Scientist: What surface of the target does this minibinder cover?

Colleague: A largely hydrophobic patch of strands and loops, plus an adjoining helix, on bacterial 2,3,4,5-tetrahydropyridine-2,6-dicarboxylate N-acetyltransferase. All structures and binding effects here are computed predictions, plausible but unmeasured.

Scientist: The target sequence is: MPLYTLDGLAPSLAEGDCWVAPDATLIGKIVLEAGSSVWFGSVLRGDNEEIRIGPNSNVQDVCVLHTDMGYPLVIGANCTVGHRAMLHGCIIGDNSLIGMGATLLNGAKIGRNCLIGAGALIPEGKEIPDNSLVMGMPGKVVREIDAAAAERMRLTAEGYVRNWKRFRDGLKPI

The 72-residue starting binder is: SRLERGARAALEAPLEMDDENEFFMMVIYLLGKYGVEDLEDFEEFGSLFVDLLEENGIDEKTVNFYKSFFGV

Co-folded model of the target and the binder:
Amino acid sequence: MPLYTLDGLAPSLAEGDCWVAPDATLIGKIVLEAGSSVWFGSVLRGDNEEIRIGPNSNVQDVCVLHTDMGYPLVIGANCTVGHRAMLHGCIIGDNSLIGMGATLLNGAKIGRNCLIGAGALIPEGKEIPDNSLVMGMPGKVVREIDAAAAERMRLTAEGYVRNWKRFRDGLKPI
Amino acid sequence: SRLERGARAALEAPLEMDDENEFFMMVIYLLGKYGVEDLEDFEEFGSLFVDLLEENGIDEKTVNFYKSFFGV
Repeated sequence: MPLYTLDGLAPSLAEGDCWVAPDATLIGKIVLEAGSSVWFGSVLRGDNEEIRIGPNSNVQDVCVLHTDMGYPLVIGANCTVGHRAMLHGCIIGDNSLIGMGATLLNGAKIGRNCLIGAGALIPEGKEIPDNSLVMGMPGKVVREIDAAAAERMRLTAEGYVRNWKRFRDGLKPI
Repeated sequence: SRLERGARAALEAPLEMDDENEFFMMVIYLLGKYGVEDLEDFEEFGSLFVDLLEENGIDEKTVNFYKSFFGV
């Protein structure tokens, strides 16, 4: 497993109840809670503030997660972080979906049940209310996320929980 | 148009998908790819996409979800 200590600090994983792809890189102050997963080629560099991945949340392929001092990175429960997202010192509320290629900068605070559109940019310190659909660069709230969409996002995260168990059990080198 | 091409791509590209959540994720991706940045574009894309879903005989539950999602 591509896990590294730095200055005696090691990633903390929910033993047997989370998954890290073989070529992901996790360094230092990382917490993976139950049901969480980190996918291929992602880099979580916990050399400053803690990076925490909440229950059943997934960090998809080739994401970059990092922090500055004073800006911990916290991902809530049932979140989906799409391919190639760049997350830097931000807080993401439960059941939120970060579209592939999005960028969230220090102090950005995403509410619960939010959908951040693919490629969107959330500037430093920007606060997005619960149940928001955000699009663009820079990101702007374009409408509210209703209960049906929020449930679809929850099911997406649940699907990734099933999928990482499939990879844990079935992925073999050749 | 850009938005019309995007709405067609949203229907055509995921036709090989059998997971409605993967389909939803693809639709979200295509909104970004085709430059949907505001409510006007979002609603226009949605109207075109829903029309295409109906024209292609997509089940009512799915059509109603996207009608609600796009506000159309």

How do they meet?

Colleague: The binder's second helix lays Phe24, Met25, Ile28 and Tyr29 across a surface including target Leu97, Met100 and Leu115. Its third helix rests on the strands, and its fourth reaches the target helix. Each variant is compared with the working design, the best so far.

Scientist: Take binder Asn21 to Asp with Val36 to Ile. Which is predicted to bind more tightly, variant or start?

Colleague: Neither; they look equivalent, so the start stays. In helix 2, Asp21 keeps target Leu155 and adds Thr156, while loop residue Ile36 loosens its contact with target Met135. These changes may offset each other.

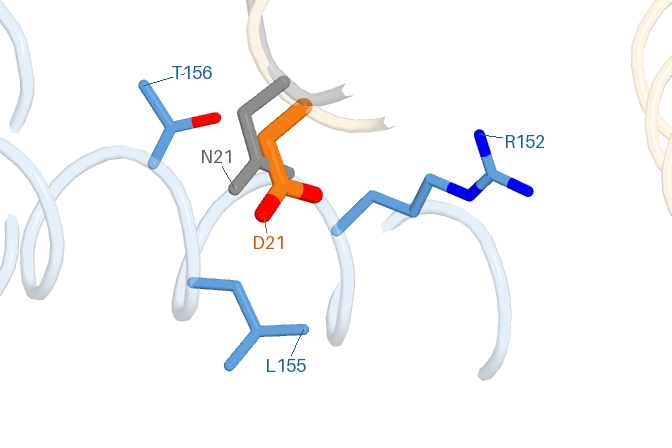
Binder Asn21 to Asp beside target Arg152, Leu155 and Thr156, with the old side chain gray, the new orange and target residues blue. The close-ups each come from a single predicted structure, whose polar contacts are dashed; the text follows the consensus of the predictions, so the two can differ.

Scientist: Should Leu39 to Glu with Tyr66 to Asp keep, gain or lose binding?

Colleague: It is predicted to lose a great deal, with no reliable placement. The originals, in helices 3 and 4, only graze the target, Leu39 at Val142 and Arg143, Tyr66 at Arg152. Those contacts explain little; the acids might disturb the binder's own packing.

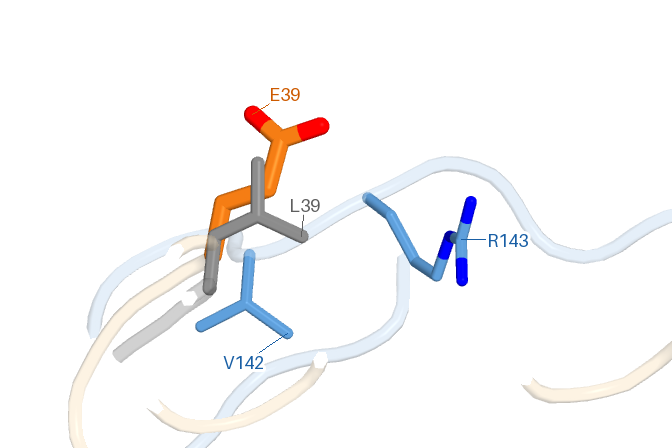
Binder Leu39 to Glu beside target Val142 and Arg143.

Scientist: Does Glu43 to Asp with Tyr66 to Val compromise recognition?

Colleague: Yes, predicted recognition suffers, and the docking becomes uncertain. Glu43, in helix 3, only brushes target Arg143. Both replacements of binder Tyr66 accompany losses, suggesting a structural role, though neither is tested alone.

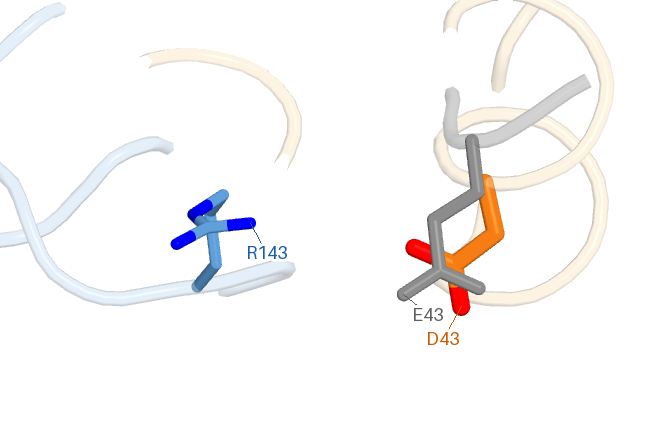
Binder Glu43 to Asp beside target Arg143.

Scientist: For Tyr29 to Trp with Phe42 to Glu, which way does binding move?

Colleague: Sharply downward in the prediction, leaving no dependable complex. Tyr29 covers target Met100, and Phe42, in helix 3, lies against target Leu133, Met135 and Arg143. Burying a carboxylate on that greasy surface is probably costly, although the larger tryptophan may contribute.

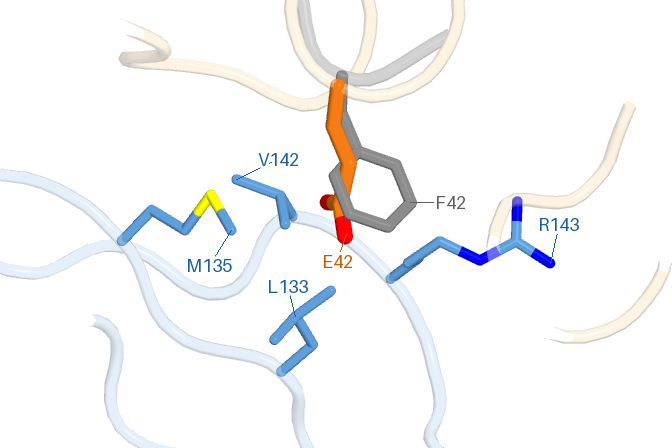
Binder Phe42 to Glu, overlaid on the working design's pose, beside target Leu133, Met135, Val142 and Arg143.

Scientist: Judge Ile28 to Val with Phe65 to Ile: does binding drop?

Colleague: Yes, modelled binding drops, and the new contacts are uncertain. Ile28 meets target Leu115, while Phe65, in helix 4, spans target Ala148, Ala149 and Arg152. Both replacements are hydrophobic but smaller, and may leave gaps.

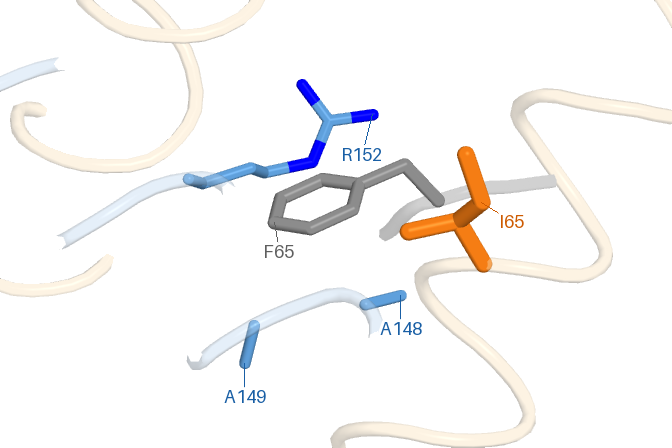
Binder Phe65 to Ile beside target Ala148, Ala149 and Arg152.

Scientist: Compare Phe24 to Leu plus Phe65 to Val with the working design. Which should bind more tightly?

Colleague: The working design, by a wide predicted margin; the variant finds no convincing position. Phe24 bridges target Leu115 and Arg152, so this pair removes both rings flanking that arginine. Smaller aliphatic groups probably cannot replace their broad faces.

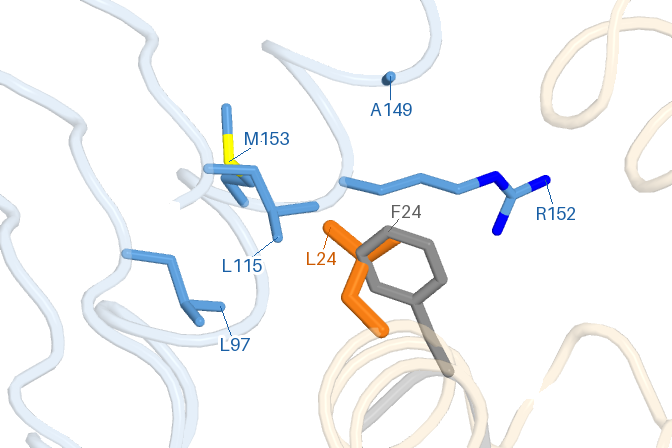
Binder Phe24 to Leu among target Leu97, Leu115, Ala149, Arg152 and Met153.

Scientist: Is Tyr29 to Ala with Phe65 to Tyr expected to keep, gain or lose binding?

Colleague: It is expected to lose binding. Ala29 still touches target Met100, but offers less surface. Tyr65 keeps target Ala148 and hydrogen-bonds to Arg152, yet leaves Ala149. The new bond apparently fails to repay the lost packing.

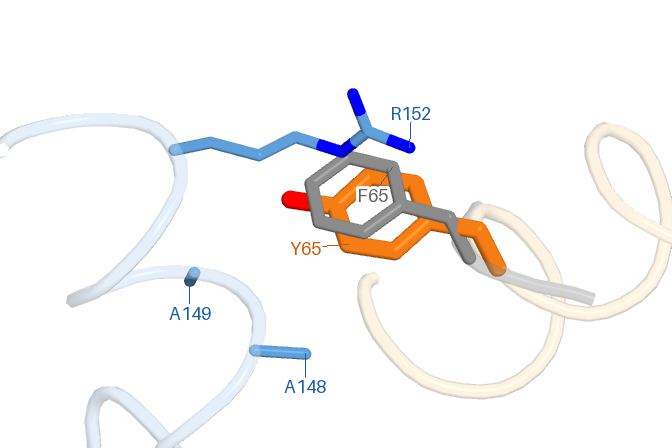
Binder Phe65 to Tyr beside target Ala148, Ala149 and Arg152.

Scientist: Does Phe42 to Met with Phe69 to Tyr compromise recognition?

Colleague: Yes, severely in the prediction, with no trustworthy arrangement. Phe69, in helix 4, sits against target Leu115 and Ala149, where a hydroxyl might be buried without a partner. Met42 also removes the ring over target Leu133 and Met135. Either could be responsible.

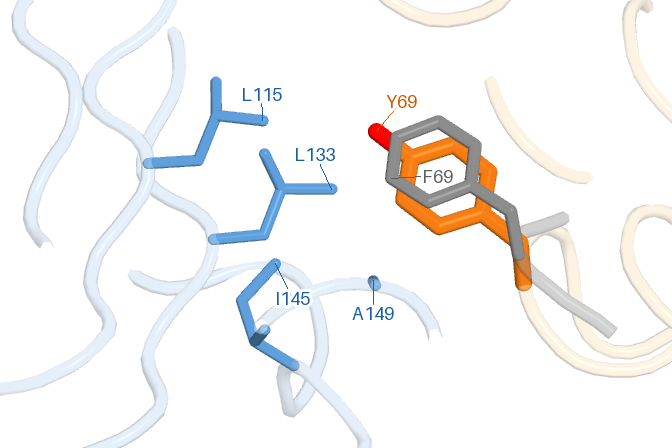
Binder Phe69 to Tyr among target Leu115, Leu133, Ile145 and Ala149.

Scientist: For Glu20 to Pro with Asn21 to Ser, what is the direction of any change?

Colleague: Upward: predicted binding improves, and this becomes the working design. Ser21 trades contact with target Leu155 for Thr156 and a hydrogen bond to the Arg152 backbone, and binder Phe69 gains target Leu133. Position 20 only skims target Arg152 either way, but proline may steady the start of helix 2.

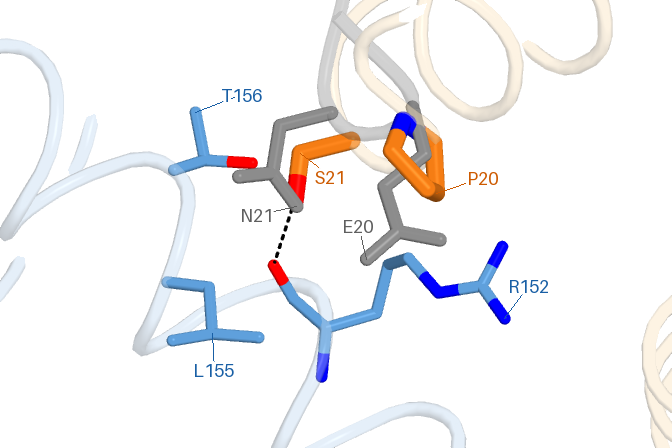
Binder Asn21 to Ser and Glu20 to Pro beside target Arg152, Leu155 and Thr156.

Scientist: Judge Ile28 to Val with Phe65 to Thr: does binding drop?

Colleague: Yes, computed binding drops. Val28 retains target Leu115, but Thr65 keeps only target Arg152, losing both alanines, and binder Phe69 slips off target Leu133. A small polar residue seems a poor cover for the target helix.

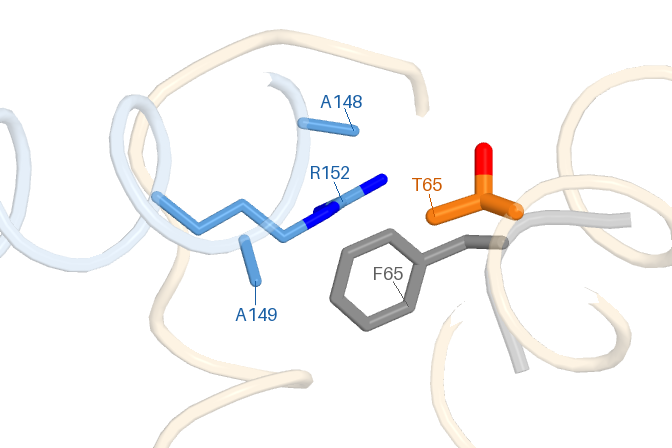
Binder Phe65 to Thr beside target Ala148, Ala149 and Arg152.

Scientist: Which is predicted to bind more tightly, Pro14 to Leu with Asp38 to Asn, or the working design?

Colleague: The variant, so both substitutions carry forward. Contacts don't explain it: position 14 has no lasting contact, loop residue 38 loses its faint touch on target Val142, and binder Phe69 loses target Leu133. Removing proline might stabilize helix 1.

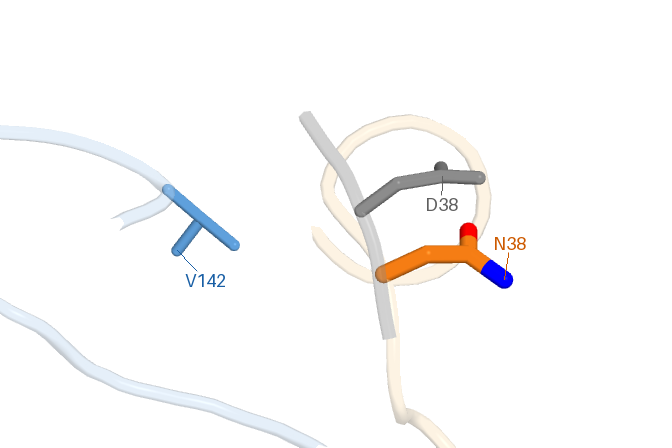
Binder Asp38 to Asn near target Val142.

Scientist: Should Phe42 to His with Phe70 to His keep, gain or lose binding?

Colleague: It is predicted to gain, and both are kept. His42 preserves the contacts with target Leu133, Met135 and Arg143, suggesting that a flat ring suits this spot. In helix 4, position 70 loses a backbone hydrogen bond to target Arg143. Binder Phe24, Leu39 and Phe69 gain target Ala149, Arg143 and Leu133 respectively, while Ser21 loses target Thr156.

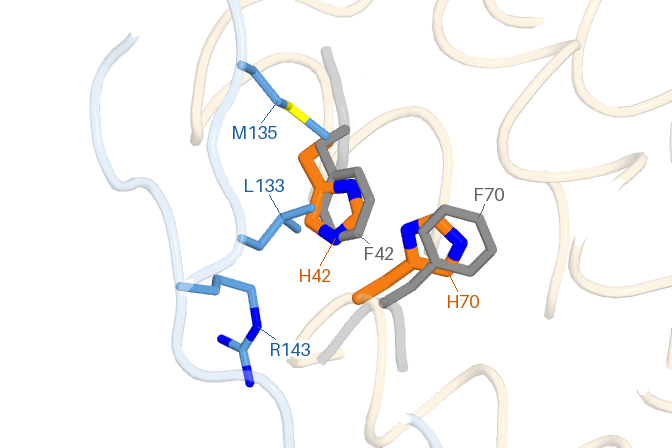
Binder Phe42 to His and Phe70 to His beside target Leu133, Met135 and Arg143.

Scientist: Does Phe23 to Ala with Gly35 to Arg compromise recognition?

Colleague: No, predicted recognition improves, and both join the working design. Neither position 23, in helix 2, nor 35, in the following loop, steadily touches the target before or after, so the contacts offer no explanation.

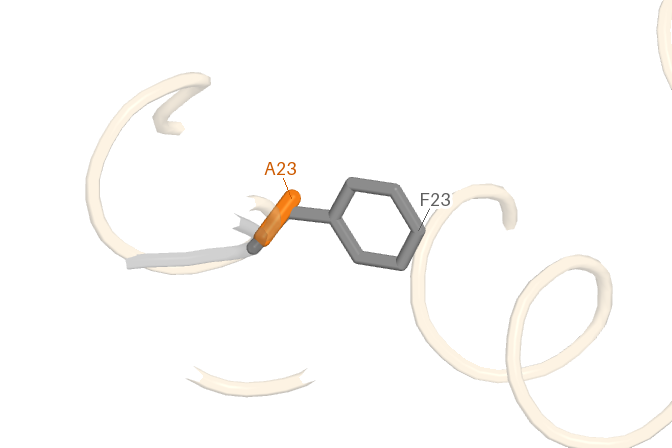
Binder Phe23 to Ala, with no target residue close enough to draw.

Scientist: For Gly32 to Ile with Glu37 to Lys, which way does binding move?

Colleague: Steeply downward in the prediction. In helix 2, Gly32 just grazes target Ala118, whereas Ile32 presses against it and Met100. Loop residue 37 stays marginal at target Met135 and Gly136. Crowding or the charge reversal may outweigh the added contact.

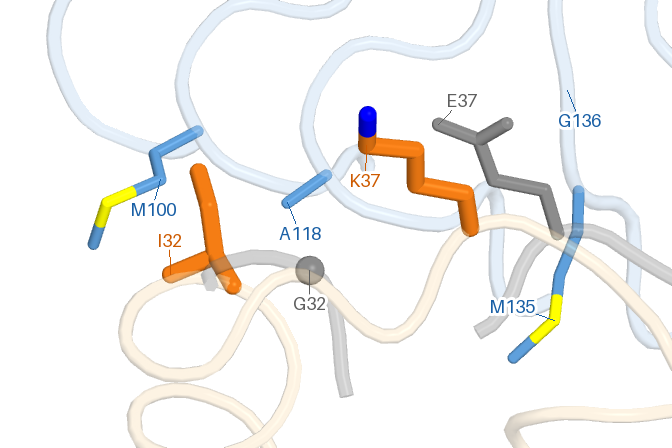
Binder Gly32 to Ile and Glu37 to Lys beside target Met100, Ala118, Met135 and Gly136.

Scientist: Judge Ile28 to Trp with Phe65 to Gln: does binding drop?

Colleague: Yes, predicted binding drops heavily, with no credible placement. Tryptophan may overfill the space at target Leu115, while glutamine removes the ring covering target Ala148, Ala149 and Arg152.

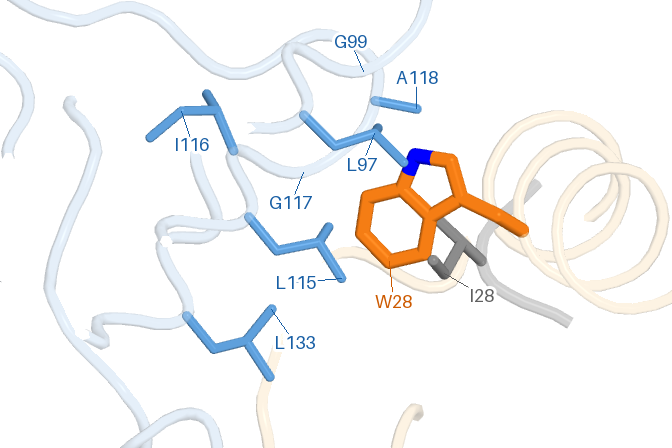
Binder Ile28 to Trp among target residues including Leu97, Leu115, Ala118 and Leu133.

Scientist: Which design is best overall?

Colleague: The one carrying Pro14 to Leu, Glu20 to Pro, Asn21 to Ser, Phe23 to Ala, Gly35 to Arg, Asp38 to Asn, Phe42 to His and Phe70 to His. It is predicted to bind far better than the start, with a confidently modelled interface.

Its sequence is: SRLERGARAALEALLEMDDPSEAFMMVIYLLGKYRVENLEDHEEFGSLFVDLLEENGIDEKTVNFYKSFHGV

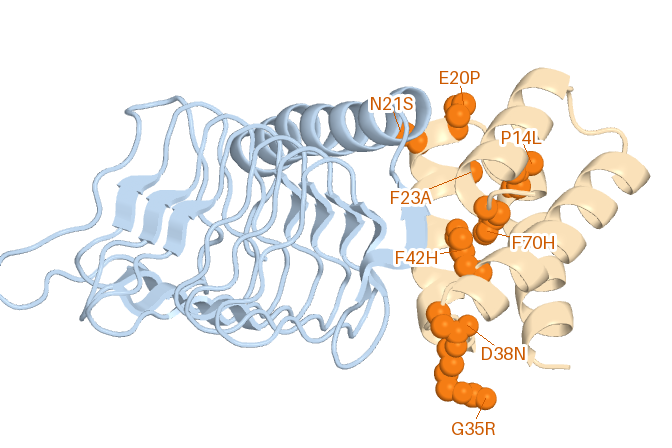
The final complex, target pale blue and binder pale orange, with side chains differing from the start as orange spheres.

Scientist: What does this target want from a binder?

Colleague: The predictions favor phenylalanines at binder positions 24 and 65 around target Ala149 and Arg152, and at 69 over target Leu115 and Leu133. They favor a ring such as histidine at 42, against target Leu133, Met135 and Arg143. Binder Met25, Ile28 and Tyr29 supply hydrophobic cover for target Leu97, Leu115 and Met100 respectively. Small polar residues complete the interface: Ser21 beside target Arg152, and Ser68 hydrogen-bonding to target Asp146.

They disfavor shrinking or enlarging binder Ile28, replacing those three phenylalanines or Tyr66, acids at 39 or 42, and bulk at 32. Because the substitutions come in pairs, each single-position preference remains an inference.